Q: What is the target?

A: It is the ribosomal silencing factor RsfS from a bacterium of the SAR202 cluster.

Q: Here is the target sequence: MLTPVEKGHKLVDIASDLQAEDIVLLDIRDLSAFADYFVILTTTTSRQARALREDMVKKFKDVGVPLSHGEGASDSGWQLLDFGDVVVHLFGEADREFYSLEELWSRAHEVVRVQ

And here is the starting binder, a nanobody: QVQLVESGGGSVQAGGSLRLSCAASGQTSSIYVMGWFRQAPGKEREGVAALYRDSGSTYYADSVKGRFTVSLDNAKNTVYLQMNSLKPEDTALYYCAAAKVYFGGSGRLSFYHYWGQGTQVTVSA

Predicted starting complex, target first:
């Protein structure tokens, strides 16, 4: 059984394996009652974003952690995948800096960052 | 339901100035960021400037830093982009954008983003 932080690290590994950029795992437990971690990452193409969404959903379903809900199309520049304890945010390059979730949750602890 | 309406676009010569406006209406209370993207023909969309309501912090693309200023009138829910020292490469369709975040009744975290229709800025040499 994966702990919340282990789920976060697994998502970082999946994203890194599929060549996502600037992957960050944020600990938001002090800031949110309902989710423990954010994984925030940048994709450069809609194909990559689609592949990431599909791989994360499949691999987590295979270990008993189904997607709770998702938002955004793969070509929209911002997608959200809610796995309960951990929420993944997939941004296009232009959207990552503009929407700046790291600014919104600036008090969160950065657990890991993969270039 | 948030609607964004841009205005203020037009044609100017290089070195000139323009001020874009974007009025937000509807359910605006949870908007945390407002700002501007632009897209020139044949190019990828890029972020230009953003203002984060809670902190008052701003973001500017490197290509506009020092020339453009984003500001917000909270009473009117209107974000502005003051564009000075305009260059031909600033020619683009400028889109207002906003996002909001909220926790639902079950604690579900939701993010929504909104776009305006765009306003054209043309800078001639």
């Amino acid at each position: 059984m994966l702990t919340p932080v282990e789920k976060g690290h697994k998502l970082v590994d999946i994203a890194s394996d599929l060549q996502a950029e600037d992957i960050v795992l944020l600990d938001i437990r002090d800031l949110s009652a309902f989710a423990d971690y954010f994984v925030i990452l940048t994709t450069t193409t809609s194909r990559q974003a689609r592949a990431l969404r599909e791989d994360m959903v499949k691999k987590f379903k295979d270990v008993g952690v189904p997607l709770s809900h998702g938002e955004g199309a793969s070509d929209s520049g911002w997608q959200l995948l809610d796995f309960g304890d951990v929420v993944v945010h997939l941004f296009g390059e232009a959207d990552r800096e503009f929407y700046s979730l790291e600014e919104l949750w600036s008090r969160a602890h950065e657990v890991v960052r993969v270039q | 339901q948030v609607q964004l309406v841009e205005s203020g676009g037009g044609s100017v010569q290089a070195g000139g100035s323009l001020r874009l406006s974007c009025a937000a209406s509807g359910q605006t209370s949870s908007i945390y960021v407002m700002g501007w993207f632009r897209q020139a023909p044949g190019k990828e969309r890029e972020g230009v400037a953003a203002l984060y309501r809670d902190s008052g912090s701003t973001y500017y693309a490197d290509s506009v830093k020092g020339r453009f200023t984003v500001s917000l009138d909270n009473a009117k829910n209107t974000v502005y982009l003051q564009m000075n020292s305009l260059k031909p490469e600033d020619t683009a369709l400028y889109y207002c954008a906003a996002a909001k975040v909220y926790f639902g009744g079950s604690g579900r975290l939701s993010f929504y983003h909104y776009w305006g229709q765009g306003t054209q800025v043309t800078v001639s040499a």

Where do they meet?

A: On a largely hydrophobic site that includes the target's helical Phe98 and Tyr99 and its strand residues Trp78 and Leu80, with acidic residues nearby. Numbering is sequential along each chain and follows no antibody scheme. All structures and binding changes here are computed, not measured.

Q: Round 1 changes the binder's Val33 to Glu, Ser57 to Gln and Gly107 to His. What happens?

A: The predicted effect is strongly negative, leaving no reliable pose. Val33 in CDR1 rests against target Phe98, where a charge may be costly, and Ser57 in CDR2 hydrogen-bonds to target Glu103. Gly107 only grazes target Phe34.

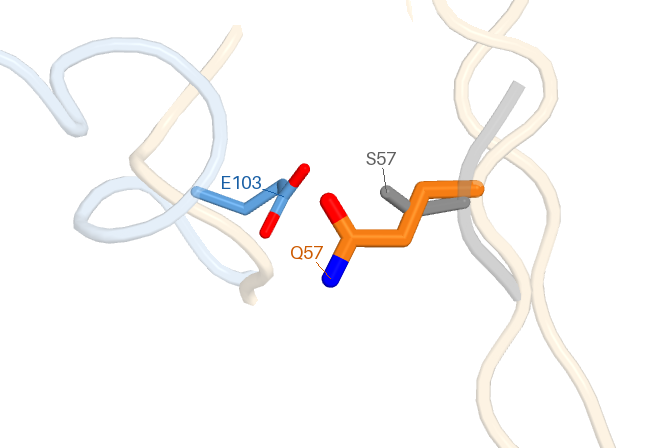
Ser57 to Gln is overlaid on the earlier pose, with the old side chain gray, the new one orange and target Glu103 blue. Here and below, any dashes link polar atoms that lie close in one sampled model; only those that persist from model to model count as bonds in the text.

Q: What about Gly35 to Met, Phe103 to Leu and Phe111 to Gln?

A: They are predicted to diminish binding greatly. In CDR3, Phe103 meets target Phe34, and Phe111 nestles among target Trp78, Leu80, His89 and Leu101. Polar glutamine probably suits that patch poorly, while Met35 may crowd target Phe98, though no dependable structure shows this.

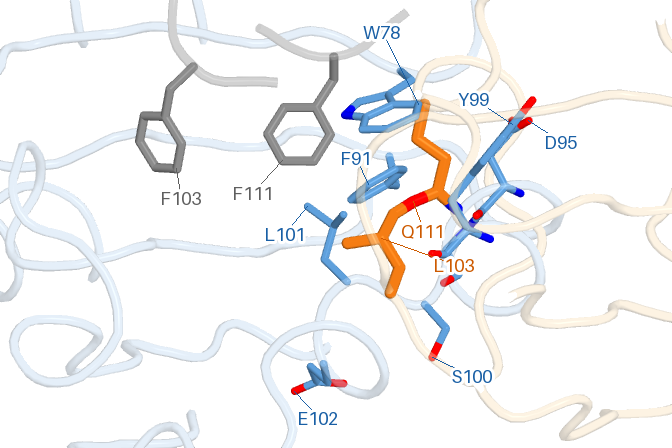
Phe103 to Leu and Phe111 to Gln are overlaid on the earlier pose, with target Trp78, Tyr99 and Leu101.

Q: And Lys100 to Gln, Phe111 to Leu and His113 to Asp, all in CDR3?

A: This is expected to be a much weaker binder, of uncertain placement. Lys100 has no lasting contact, but Phe111 and His113 both lean on target Trp78, so removing their rings may leave it poorly covered.

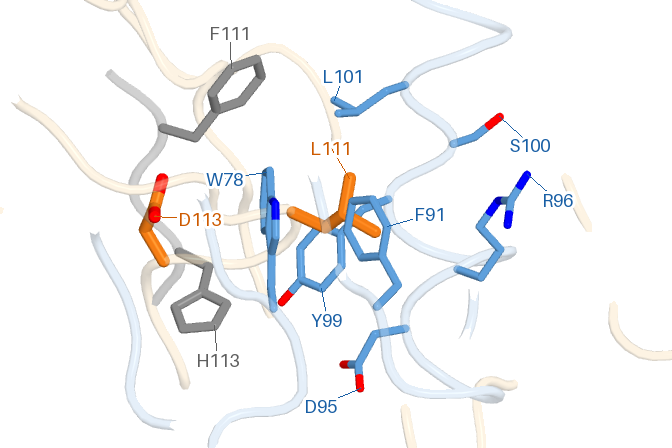
Phe111 to Leu and His113 to Asp appear on the earlier pose with target Trp78 and Tyr99.

Q: Round 4 alters CDR2: Tyr52 to Leu, Ser57 to Glu and Tyr59 to Asp. How does it fare?

A: It brings a large predicted loss and no trustworthy pose. Leucine cannot keep Tyr52's hydrogen bonds to the backbone of target Glu97 and Phe98. The new acids also replace residues touching target Glu103 and Glu97, which plausibly repel them.

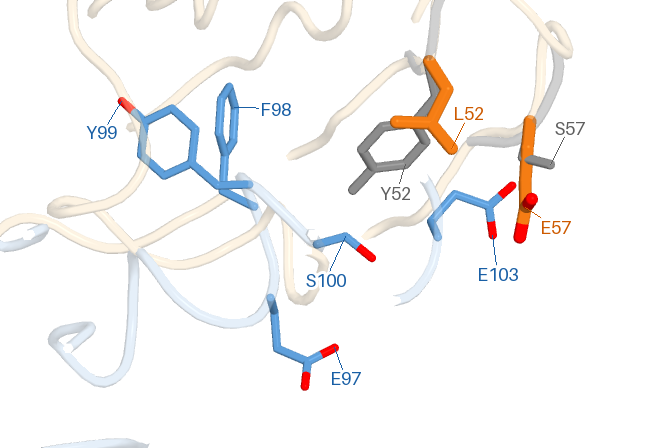
Tyr52 to Leu and Ser57 to Glu are laid onto the earlier pose beside target Glu97, Phe98 and Glu103.

Q: What do Tyr59 to Ile and Gly107 to Asn do?

A: They are predicted to destabilize the complex. Ile59 touches target Phe98 as well as Glu97, and Asn107 settles against target Phe34. However, binder Ser55 and Ser57 lose their hydrogen bonds to target Glu103, which may outweigh the added contacts.

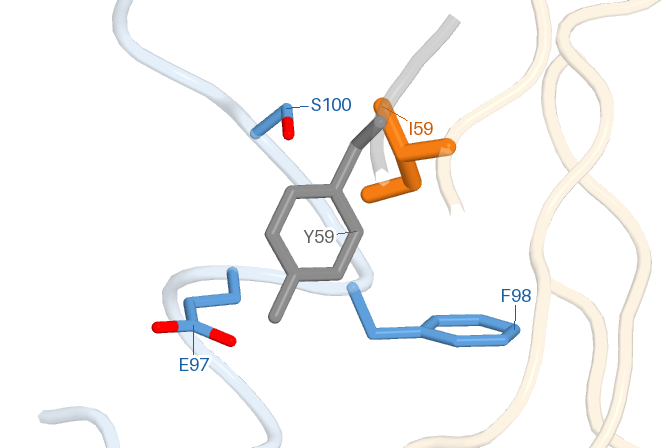
Tyr59 to Ile is shown with target Glu97, Phe98 and Ser100.

Q: How about Tyr52 to His and His113 to Ala?

A: The pair is predicted to boost binding and becomes the current lead. His52 keeps the hydrogen bond to target Phe98's backbone but drops the one to Glu97. Ala113 retains target Tyr99 and releases Trp78. Both side chains shrink, perhaps letting the loops resettle, as binder Ser110 gains a hydrogen bond to target Glu71. Neither mutation can be credited alone.

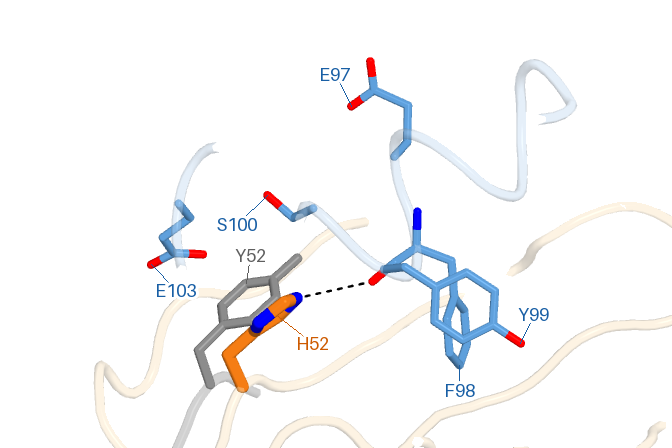
Tyr52 to His is shown with target Glu97, Phe98 and Ser100.

Q: From that lead, what follows Ser55 to Arg, Ala97 to Tyr and Leu109 to Tyr?

A: A steep predicted loss, with the pose unresolved. Ser55 hydrogen-bonds to target Glu103, Ala97 abuts target Phe98, and Leu109 lies against target Phe38 and Leu80. Every replacement is larger, so crowding is a reasonable guess.

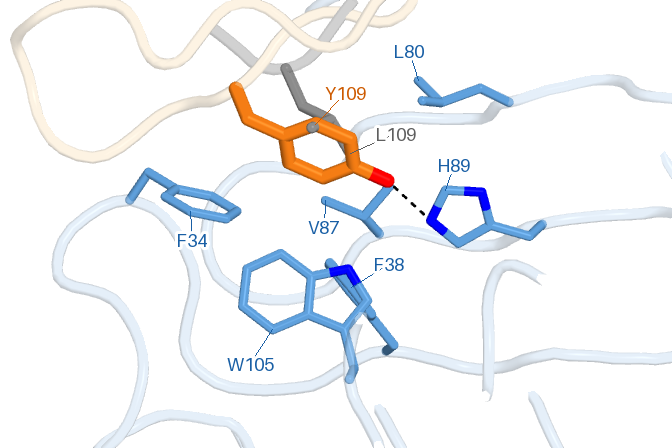
Leu109 to Tyr appears among target Phe34, Phe38 and Leu80.

Q: And Ser57 to Ile with Val101 to Glu?

A: They are predicted to destabilize the complex severely, and no clear arrangement emerges. Isoleucine lacks the hydroxyl that bonds to target Glu103, while glutamate puts a probably unwelcome charge where Val101 touches target Trp78.

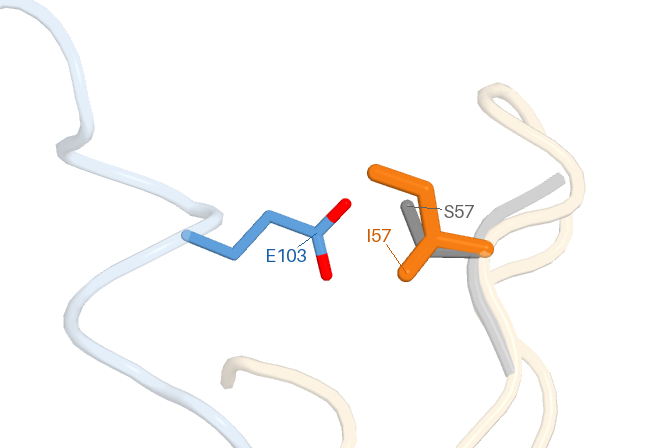
Ser57 to Ile is overlaid on the earlier pose near target Glu103.

Q: Round 9 changes Phe103 to Glu, Gly105 to Ser and Ser106 to Gly. What is the result?

A: The predicted effect is positive, and all three CDR3 mutations join the current lead. The binder's new Glu103 touches target Phe34, as phenylalanine does, and neither Ser105 nor Gly106 holds a lasting contact. The contacts do not explain this result.

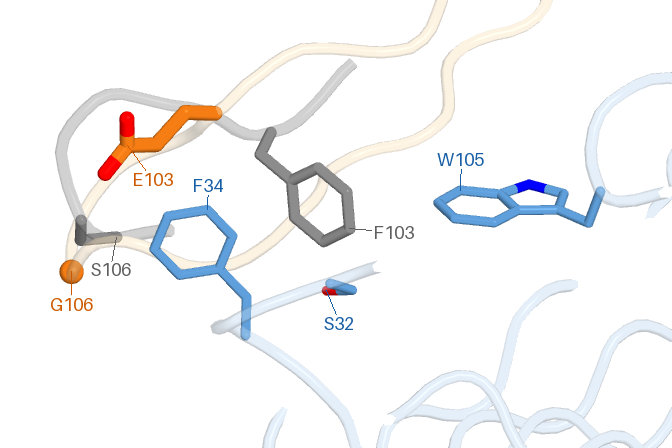
Phe103 to Glu and Ser106 to Gly are shown with target Ser32, Phe34 and Trp105.

Q: What about Val33 to Pro, Phe111 to Lys and Ala113 to Pro?

A: A far weaker binder is expected, with no settled pose. Lysine brings charge to Phe111's place against target Trp78 and Leu80. The prolines, replacing residues near target Tyr99, may also distort the binder's backbone.

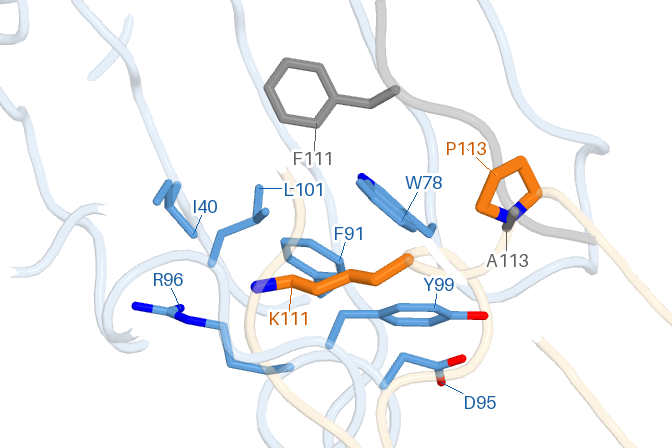
Phe111 to Lys and Ala113 to Pro appear on the earlier pose with target Trp78 and Tyr99.

Q: And Tyr32 to Glu, Leu109 to Arg and Phe111 to Leu?

A: These are predicted to diminish binding sharply. Tyr32 in CDR1 hydrogen-bonds to target Tyr99's backbone and touches Leu104, while Leu109 now meets target Phe34 and Trp105. The new pose is uncertain, but charges seem ill suited to both spots, and Leu111 offers target Trp78 less surface.

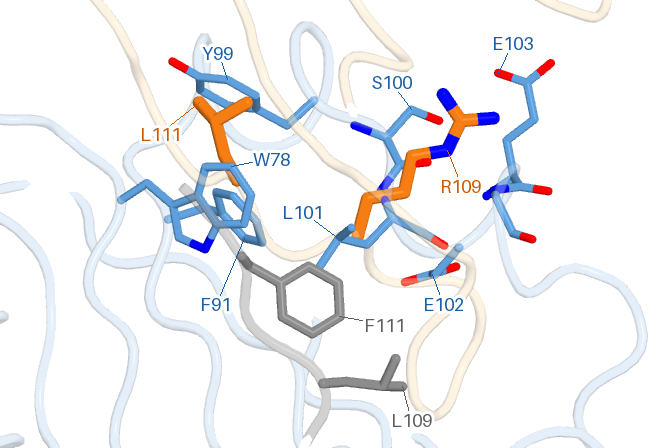
Phe111 to Leu and Leu109 to Arg are laid onto the earlier pose with target Trp78, Leu101 and Leu104.

Q: Round 12 pairs Tyr32 to Asp with Leu109 to Met. What happens?

A: The predicted loss is large, without a reliable structure. Methionine preserves hydrophobic character near target Phe34 and Trp105. Short, charged aspartate is the likelier cause, since it can hardly reproduce tyrosine's contacts with target Tyr99 and Leu104.

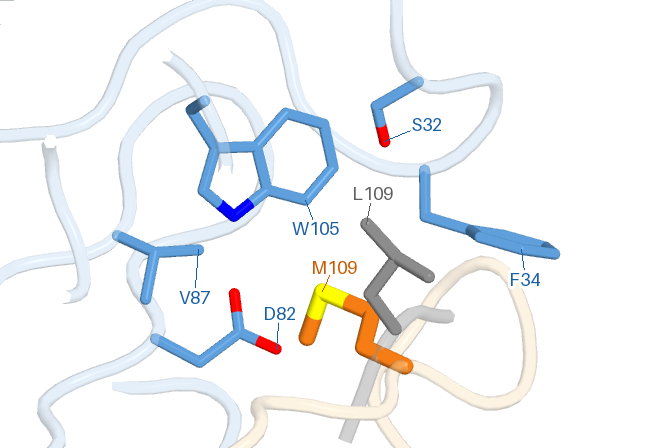
Leu109 to Met is shown with target Phe34, Val87 and Trp105.

Q: How do Ser55 to Gly and Ala99 to Leu fare?

A: Their predicted effect is strongly negative. Gly55 gives up the hydrogen bond to target Glu103. Leu99 in CDR3 still touches target Tyr99, adding bulk without a new partner. Either mutation could be responsible.

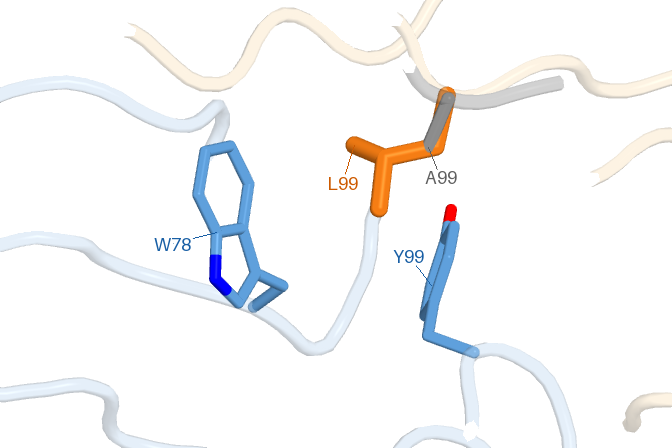
Ala99 to Leu appears beside target Trp78 and Tyr99.

Q: What of Ala50 to Asn, Val101 to Gly and Ala113 to Pro?

A: They are predicted to destabilize the complex greatly, leaving its geometry in doubt. Ala50 in CDR2 sits against target Phe98, where a larger, polar group may fit badly. Val101 and Ala113 only brush the target, but glycine and proline could reshape CDR3.

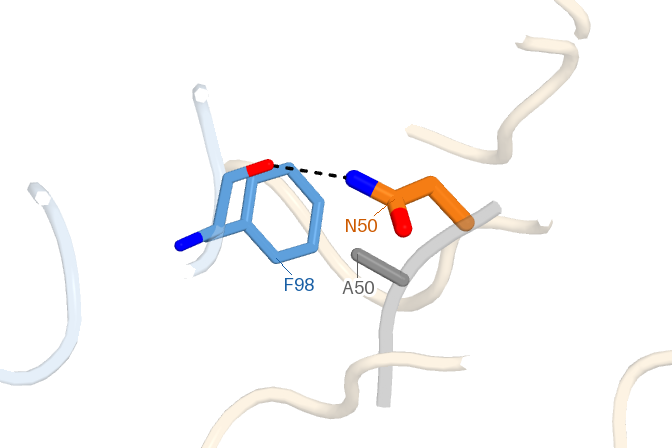
Ala50 to Asn is shown with target Phe98.

Q: And Tyr32 to Arg, Ser55 to Arg and Ala99 to Leu?

A: This variant is expected to bind much more weakly and cannot be placed reliably. It replaces the side chains bonding to target Tyr99 and Glu103 and adds bulk beside Tyr99, so lost hydrogen bonds and crowding are both plausible.

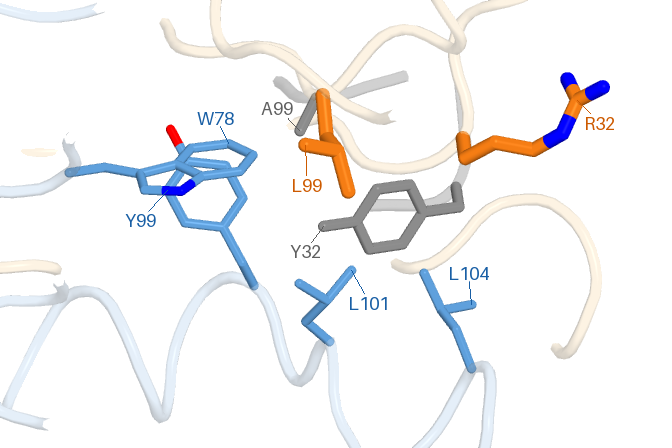
Ala99 to Leu and Tyr32 to Arg appear with target Trp78, Tyr99 and Leu104.

Q: Round 16 changes the binder's Glu103 to Met, Leu109 to Met and Tyr112 to Asn. What results?

A: A predicted gain, making this the current lead. Met103 reaches target Ala33 as well as Phe34. Met109 keeps target Phe34 and trades Trp105 for Phe38, Leu80 and His89, while position 112 has no persistent contact before or after. Flexible, nonpolar methionines may mould to this surface, though the mutations are not separated. Met109's presence here also points toward Asp32 as the problem in round 12.

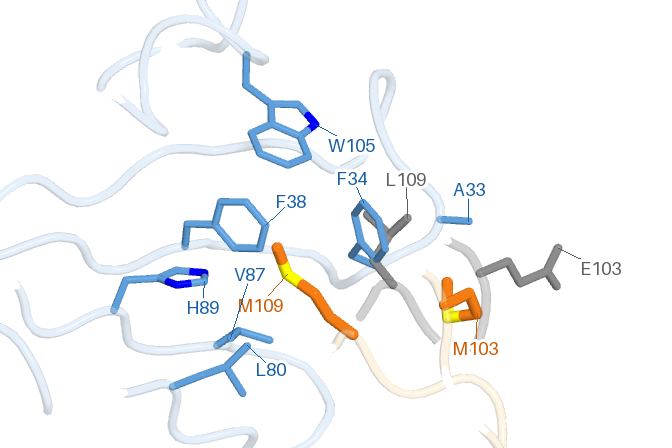
Leu109 to Met and Glu103 to Met are shown with target Ala33, Phe34, Phe38, Leu80 and His89.

Q: What do Ser110 to Tyr and Phe111 to Trp do to that lead?

A: They are predicted to diminish binding greatly. Tyr110 touches target His69 but forfeits serine's hydrogen bond to Glu71. Trp111 reaches more widely, to target Phe38, Leu101 and Trp105, yet loses Phe111's backbone hydrogen bond to Glu71. Broader packing apparently cannot replace these polar anchors.

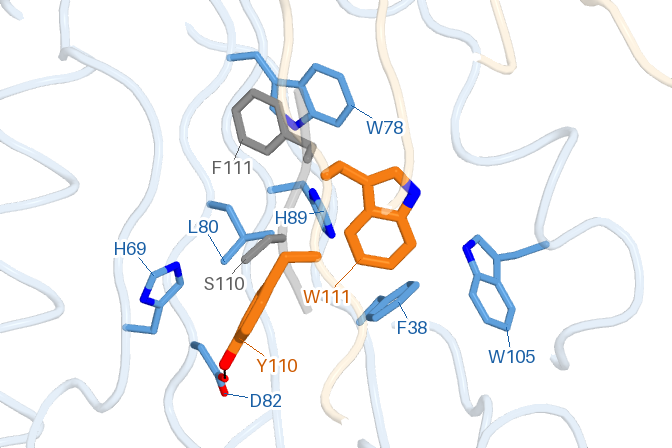
Phe111 to Trp and Ser110 to Tyr appear with target His69, Trp78 and Leu80.

Q: How about Tyr32 to Phe and Ala50 to Phe?

A: The predicted effect is heavily negative. Phe32 stays against target Tyr99 and Leu104 but has no hydroxyl for the backbone hydrogen bond. Phe50 touches target Glu97 besides Phe98, and its bulk may shift the binder, whose Tyr59, Val101 and Met103 lose contacts. A new salt bridge from binder Arg108 to target Asp82 seems insufficient compensation.

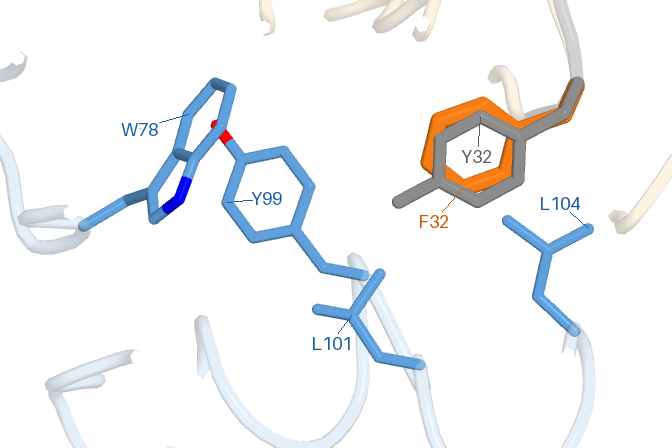
Tyr32 to Phe is shown with target Tyr99 and Leu104.

Q: And His52 to Gly, Ala99 to Asp and Arg108 to Thr?

A: A much weaker binder is expected, with no credible pose. Glycine removes the ring that now touches target Ser100 and hydrogen-bonds to target Glu103. Asp99 would press a charge against target Tyr99, and Thr108 may fall short of target His69.

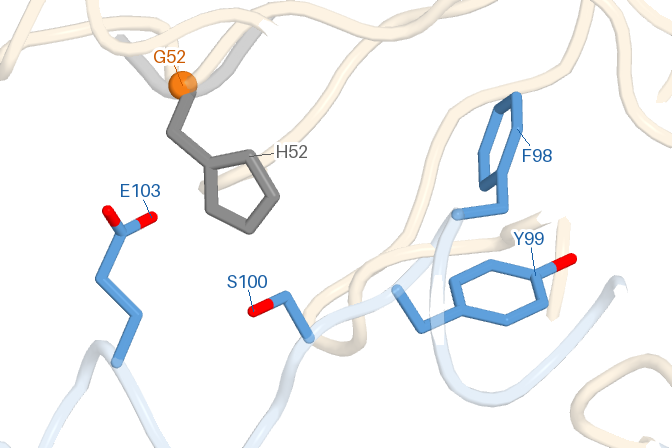
His52 to Gly is overlaid on the earlier pose with target Phe98, Ser100 and Glu103.

Q: Which design is best overall?

A: The lead from round 16, which has a confidently modelled interface and is expected to be a far stronger binder than the start. It carries Tyr52 to His, Phe103 to Met, Gly105 to Ser, Ser106 to Gly, Leu109 to Met, Tyr112 to Asn and His113 to Ala.

Its sequence is: QVQLVESGGGSVQAGGSLRLSCAASGQTSSIYVMGWFRQAPGKEREGVAALHRDSGSTYYADSVKGRFTVSLDNAKNTVYLQMNSLKPEDTALYYCAAAKVYMGSGGRMSFNAYWGQGTQVTVSA

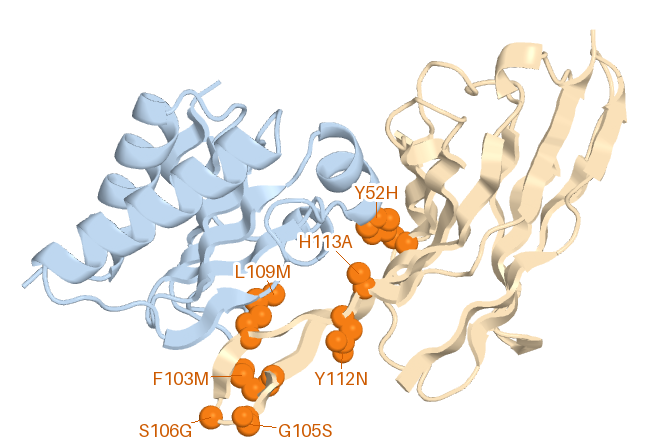
The whole final complex shows the target in pale blue and the binder in pale orange, with side chains that differ from the start as orange spheres.

Q: What does this target want from a binder?

A: The mutations come in groups, so individual preferences are inferred. The predictions favor nonpolar CDR3 side chains on its hydrophobic surface: Phe111 on target Trp78 and Leu80, and Met103 and Met109 around target Phe34. They favor small residues at binder positions 50, 97 and 99, against target Phe98 and Tyr99.

They also favor keeping polar anchors: Tyr32 to target Tyr99's backbone, His52 and Ser57 to target Glu103, and Ser110 and Phe111's backbone to target Glu71. Framework Arg45, never varied, pairs with target Asp95.

They disfavor charges at binder positions 32, 33, 99, 101, 109 and 111, acids facing target Glu97 and Glu103, and extra bulk that costs a hydrogen bond.